# Editing a nanobody against a CopY family transcriptional regulator

The nanobody covers a patch of a CopY family transcriptional regulator where strands, loops and helices meet. Acidic side chains and arginines lie there beside small nonpolar residues, a methionine and exposed backbone.

Target sequence: MPNLGELERSVMNVLWDAADPLSVREVQDALGDRDLAYTTVMTVLDRLGGKDMVDRERDGRAFRYVARMTRDAATSEVLHAALDASGDRTSALLHFARTVDPSEAAALRAVLAEIEAADDSA

Starting nanobody: ELQLVESGGGLVQAGGSLTVSCAASGFTVGDYHMHWSRQAPGKERELVATILIQGITRYADTVKGRFTISRDNAKNTLYLQMNSLKPEDTAMYYCARSRRIDLDGAYWGQGTQVTVSG

Folding the sequences together gives this model.
Amino acid sequence: MPNLGELERSVMNVLWDAADPLSVREVQDALGDRDLAYTTVMTVLDRLGGKDMVDRERDGRAFRYVARMTRDAATSEVLHAALDASGDRTSALLHFARTVDPSEAAALRAVLAEIEAADDSA
Amino acid sequence: ELQLVESGGGLVQAGGSLTVSCAASGFTVGDYHMHWSRQAPGKERELVATILIQGITRYADTVKGRFTISRDNAKNTLYLQMNSLKPEDTAMYYCARSRRIDLDGAYWGQGTQVTVSG
Repeated sequence: MPNLGELERSVMNVLWDAADPLSVREVQDALGDRDLAYTTVMTVLDRLGGKDMVDRERDGRAFRYVARMTRDAATSEVLHAALDASGDRTSALLHFARTVDPSEAAALRAVLAEIEAADDSA
Repeated sequence: ELQLVESGGGLVQAGGSLTVSCAASGFTVGDYHMHWSRQAPGKERELVATILIQGITRYADTVKGRFTISRDNAKNTLYLQMNSLKPEDTAMYYCARSRRIDLDGAYWGQGTQVTVSG
């Protein structure tokens, strides 16, 4: 994820948890315990658009907002960007791998096995 | 490497049914908005169906009620089930991935031909 402020993360979680694209009012209502102004929510959604986290579509005179990808996909893009920025992807990956816990290691082995099986089928 | 490979096209008689498939690699089909579009000879490409990351499906008016978009994350495959086919449905059918609700900047497959006779 890009650097998201606390309120930006809260809005993204609302969008990721929603079954449908949401209007500004619907996002505001989902964050109702925070007592946010409509214009504050609209400004946050606009900033998230500038960070490539949300897209919008016209619904009559208003916009509805949707996350551009899943939470996991957005996280994966940030991880890839960090690896690209490291200057040595392999070294960064090996260093990270030495710090994963056993359950994470098992999950990684399982996914790598699936990828290898798919390659053999190609 | 990103790939989208359509298959399952062919010749079918009017009133018949056909399912086309799009196998994806390099990403998970459930993680992005996915689409089917089609292009008939001499015509512009037409958006046919969309499935959003939330699972919401959308259809062009010309196919609503006859076509169904779906995906199978375990097989990493997008589907278009086409029923009650008409000669007007004859086209090259393309799978697409996008980060936008619309097709701006979408990544496209090479297409599979569907021909409806009669």

None of these binders was made or assayed, so every structure and outcome is a prediction. Numbering runs sequentially along each chain, not by an antibody scheme, and residues belong to the binder unless marked as the target's. Each design edits the parent sequence, the best one so far.

## Design 1: Y32->Q/I53->M/R99->Q

What happens when all three CDR loops change at once?

Prediction: The design ranks far worse, with no reliable pose. In the parent sequence, Y32 hydrogen-bonds to target E77, R99 forms a salt bridge with it, and I53 rests against target A67, M69 and T70. Disturbing any of these could be responsible.

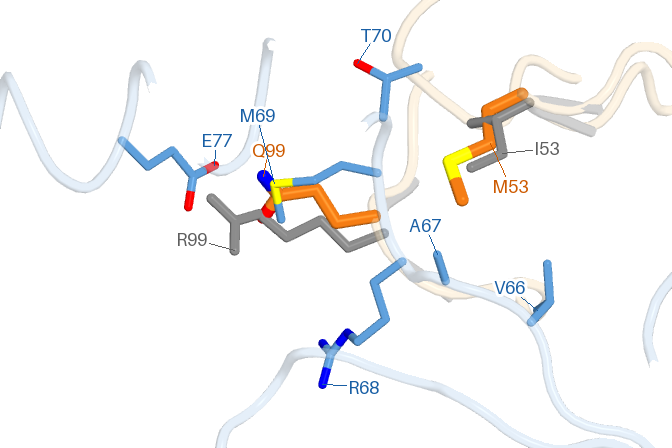
R99->Q and I53->M on the parent pose near target A67, R68, M69 and E77, with old side chains gray, new ones orange and target residues blue. These views use one predicted model apiece and draw its polar contacts as dashes; some don't hold up in repeat predictions, and the text doesn't count them.

## Design 2: I53->T

Can threonine stand in for this CDR2 isoleucine?

Prediction: Computed binding goes down sharply, and the binder's placement becomes uncertain. Threonine keeps the branching but is smaller and more polar, which probably suits target A67, M69 and T70 poorly.

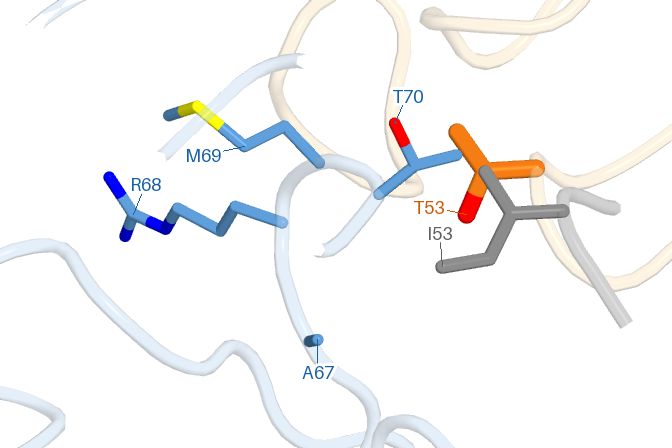
I53->T beside target A67, R68, M69 and T70.

## Design 3: I53->L/Q54->N/I101->T

Are modest edits in CDR2 and CDR3 tolerated?

Prediction: This design underperforms badly in silico. Before, I53 met target A67, M69 and T70, Q54 met target A19, and I101 met target E57 and V66. Without a dependable new pose, the cause stays open.

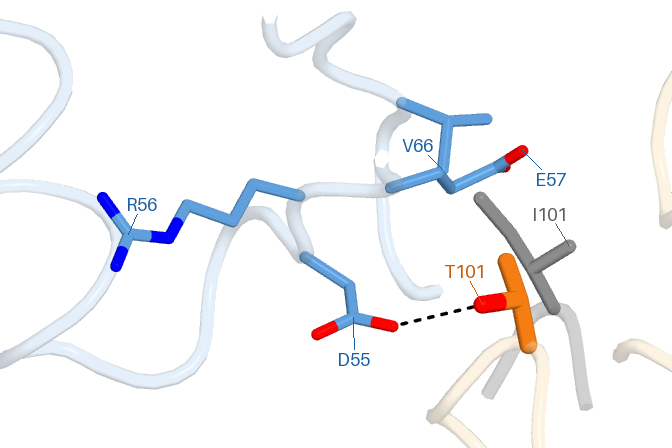
I101->T beside target D55, R56, E57 and V66.

## Design 4: H33->D/R99->W/I101->N

How do an acid, a large ring and an amide fare?

Prediction: By the model, binding is far less likely, and no clear pose emerges. H33 only grazed the target. Tryptophan cannot reproduce R99's salt bridge to target E77, and asparagine offers target V66 less nonpolar surface, though neither effect is isolated.

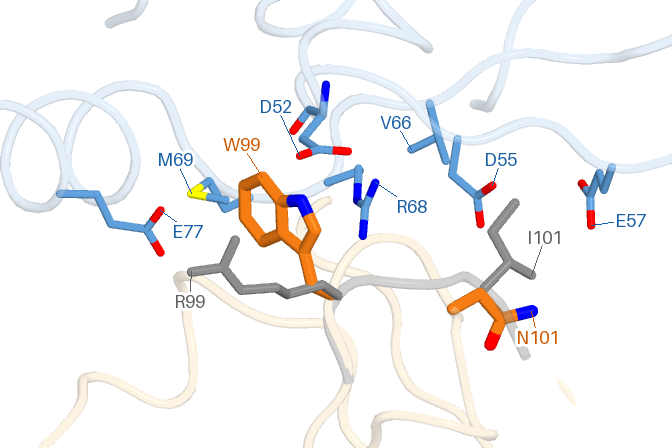
R99->W and I101->N on the parent pose near target D55, V66, R68 and E77.

## Design 5: R99->I/I101->L

What do two aliphatic replacements do in CDR3?

Prediction: The modelled interface improves, and this becomes the parent sequence. I99 still leans on target R68 but gives up the backbone hydrogen bond there and the salt bridge to target E77. L101 keeps the backbone bond to target D55 and trades packing against target V66 for D55. Y32 also loses its bond to target E77, so the contacts do not readily explain the gain.

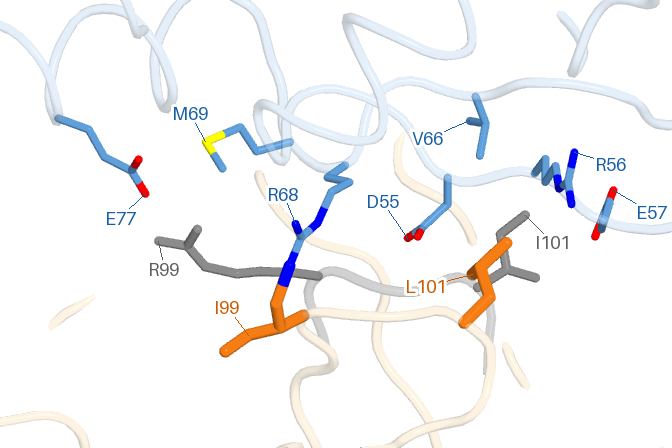
I101->L and R99->I among target D55, E57, V66, R68 and E77.

## Design 6: H33->I/R100->S

What follows from isoleucine in CDR1 and serine in CDR3?

Prediction: The ranking is about unchanged, so the parent sequence stays. H33 touched target V66 and bonded to target A67's backbone, whereas I33 packs and pairs backbones with target R68. Position 100 remains marginal. Y32 regains its bond to target E77 while L101 loses its bond to target D55, perhaps an even trade.

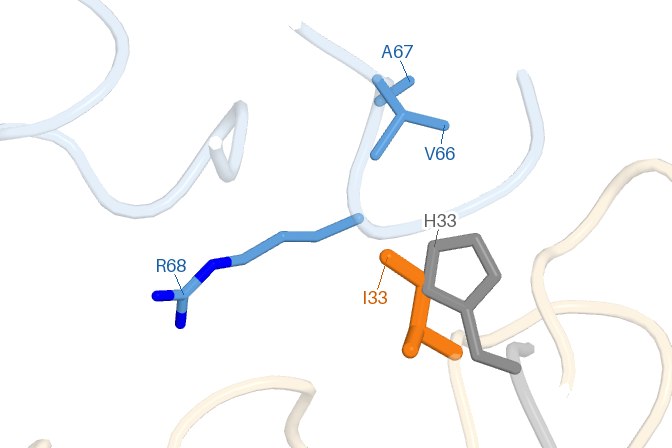
H33->I beside target V66, A67 and R68.

## Design 7: L52->F/R58->L/I99->V

Does the surface accept these three nonpolar substitutions?

Prediction: The design ranks much worse and cannot be placed with confidence. Leucine cannot keep R58's salt bridge to target E57. Enlarging L52 against target P21, or shortening I99 against target R68, may also contribute.

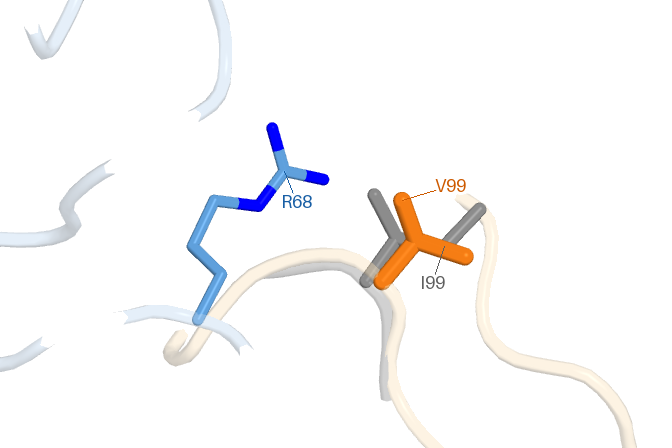
I99->V on the parent pose beside target R68.

## Design 8: D31->N/Q54->N/R100->Y

What about two asparagines and a tyrosine?

Prediction: Computed binding falls steeply, leaving no trustworthy pose. D31 in CDR1 had hydrogen-bonded to target T70, Q54 lay against target A19, and R100 hardly reached the target. No single edit can be blamed.

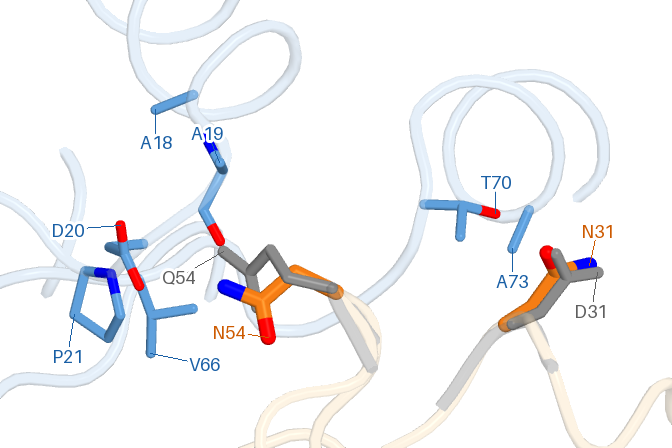
Q54->N and D31->N on the parent pose near target A19, T70 and A73.

## Design 9: V29->L/G30->S/I99->T

How do peripheral CDR1 edits combine with a hydroxyl in CDR3?

Prediction: The modelled interface deteriorates. Positions 29 and 30 still contribute little direct contact, while T99 replaces packing with hydrogen bonds to target R68. CDR3 gains packing elsewhere, but D31 and H33 lose bonds to the target backbone and Y32 leaves target M69. That loosening of CDR1 may outweigh the gains.

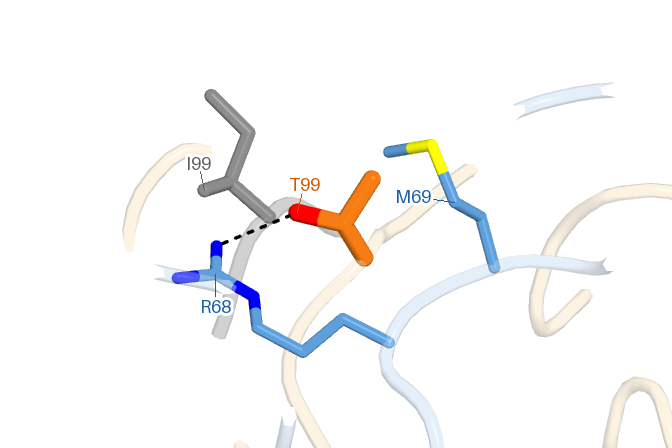
I99->T beside target R68 and M69.

## Design 10: R100->Y/L101->I

Can isoleucine return to position 101 with tyrosine next door?

Prediction: The pair underperforms heavily in silico, without a credible pose. R100 only brushed the target, whereas L101 engaged target D55 and E57. Isoleucine fitted in the starting design, so tyrosine or the altered loop context may be the problem.

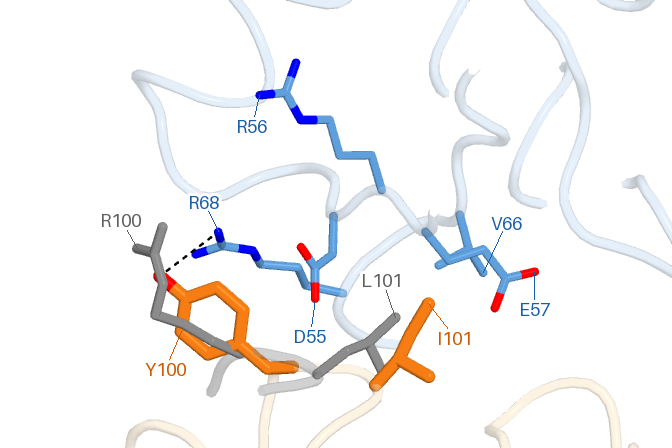
L101->I and R100->Y near target D55, E57, V66 and R68.

## Design 11: Q54->L

Does a nonpolar side chain suit the contact with target A19?

Prediction: The model makes binding far less likely and finds no convincing pose. Q54 sits against a target loop, where a polar amide may suit the backbone and surrounding water better than leucine does.

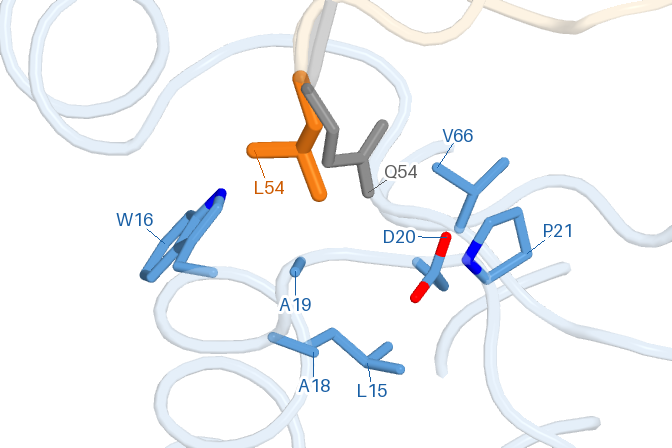
Q54->L on the parent pose near target A18, A19, D20 and P21.

## Design 12: R58->P

What does proline do at the end of CDR2?

Prediction: Computed binding goes down. R58 formed a salt bridge with target E57, and P58 makes no lasting contact. The lost charge pair is a likely cause, though proline also constrains the backbone.

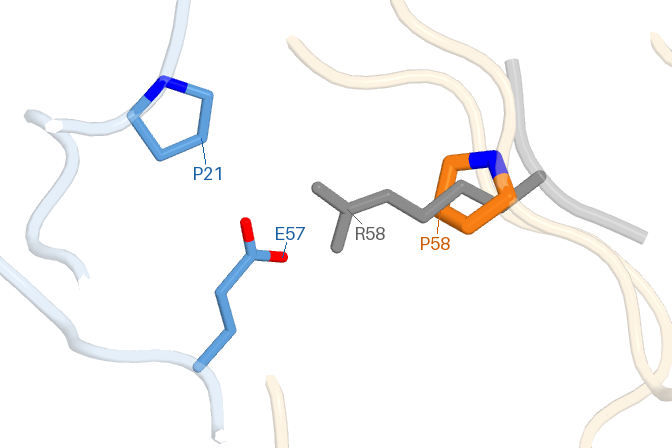
R58->P near target P21 and E57.

## Design 13: H33->I

How does this CDR1 edit behave alone?

Prediction: It outperforms the parent sequence in silico and is carried forward. Position 33 exchanges target V66 and A67 for packing against target D55 and R68, plus a backbone bond to the latter. Y32 bonds to target E77 and Q54 to target A18's backbone, although L101 lets go of target D55. Comparison with design 6 suggests that R100->S cancelled the benefit there.

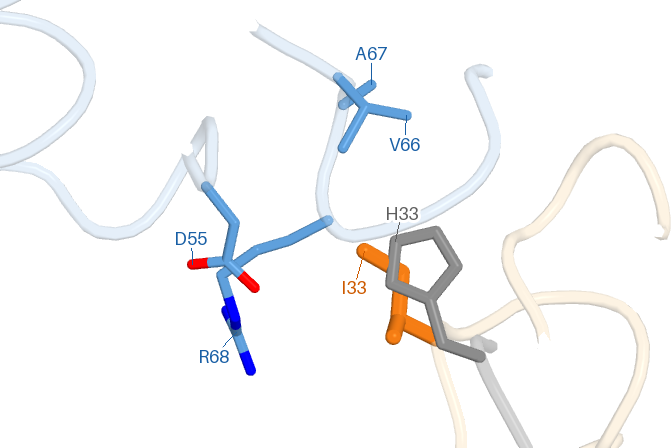
H33->I among target D55, V66, A67 and R68.

## Design 14: I99->S/R100->S/L103->G

What happens when three CDR3 side chains shrink?

Prediction: The design ranks better and becomes the parent sequence. These positions make little or no contact before or after, but L101 now settles against target D55, R56 and E57. Less bulk may let the loop reseat. This comes despite I33 losing its target D55 contact and backbone bond, and Q54 its bond to target A18.

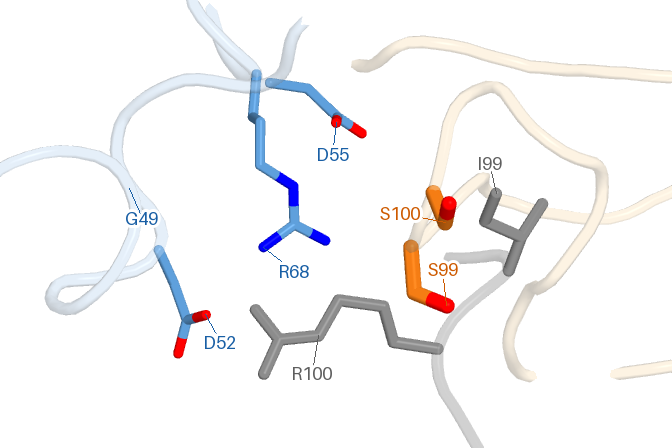
I99->S and R100->S near target G49, D52, D55 and R68.

## Design 15: I53->S

Can serine serve at this CDR2 contact?

Prediction: The modelled interface deteriorates. S53 bonds to target A67's backbone but, of isoleucine's packing partners, keeps only target M69. Y32 also slips from target A73, and Q54 from target A19. The new bond apparently cannot repay the lost packing.

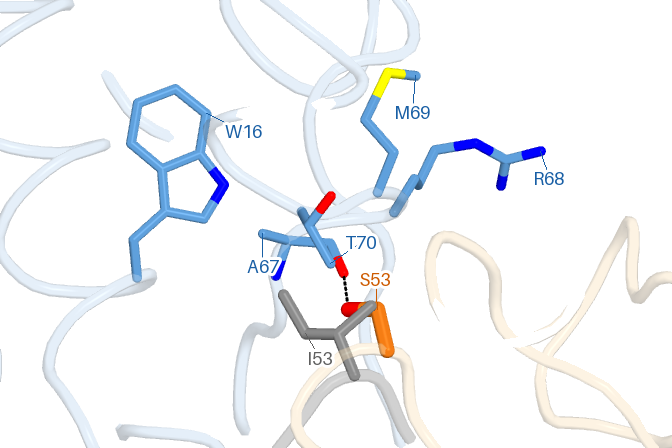
I53->S near target W16, A67, M69 and T70.

## Design 16: I53->P/Q54->N/S99->P

How do the loops respond to two prolines and a shorter amide?

Prediction: This design ranks far worse, with its pose unresolved. I53 and Q54 both lay against the target, while S99 only skimmed it. Lost packing or distorted loops could explain the result.

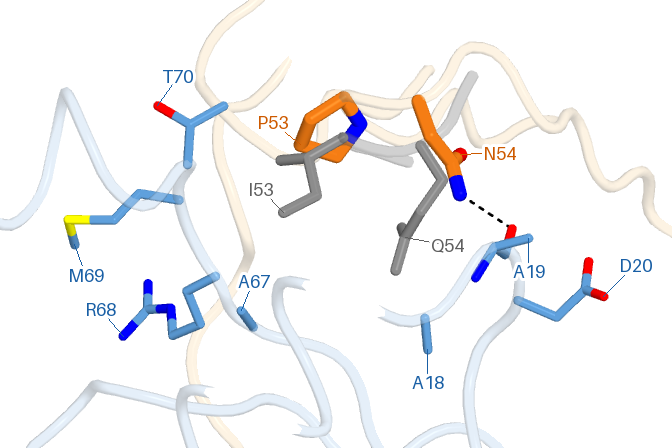
I53->P and Q54->N near target A19, A67, M69 and T70.

## What this target wants from a binder

Design 14 is the overall best, ranking far better than the start, with a confidently predicted interface. It carries H33->I/R99->S/R100->S/I101->L/L103->G.

Final sequence: ELQLVESGGGLVQAGGSLTVSCAASGFTVGDYIMHWSRQAPGKERELVATILIQGITRYADTVKGRFTISRDNAKNTLYLQMNSLKPEDTAMYYCARSSSLDGDGAYWGQGTQVTVSG

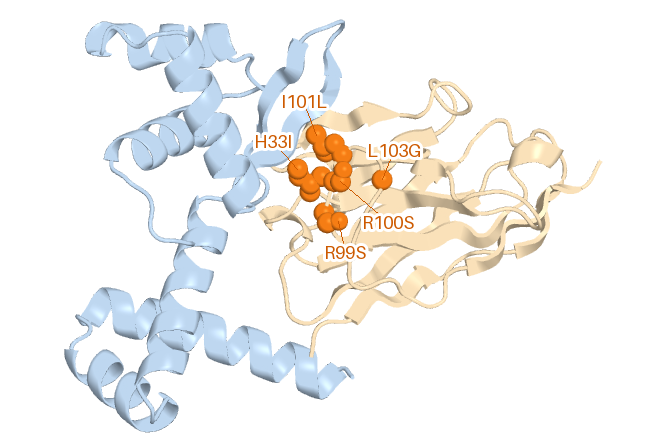
The final complex, with the target pale blue, the binder pale orange and side chains that differ from the start as orange spheres.

In CDR1, the favored model has D31 hydrogen-bonding to target T70, aromatic Y32 spanning target M69, A73 and E77, and aliphatic I33 against target R68. In CDR2, single edits support nonpolar isoleucine at 53, polar glutamine at 54 and positive arginine at 58, facing target E57. L52 and I56 cover target P21 and D20.

In CDR3, the predictions favor leucine at 101 along target D55 to E57, with small residues at 99, 100 and 103 as a group, while S98's backbone bonds to target R68. They disfavor small polar residues at 53, leucine at 54 and replacing R58. Asparagine at 54 and tyrosine at 100 also warrant caution, though both appeared only alongside other edits.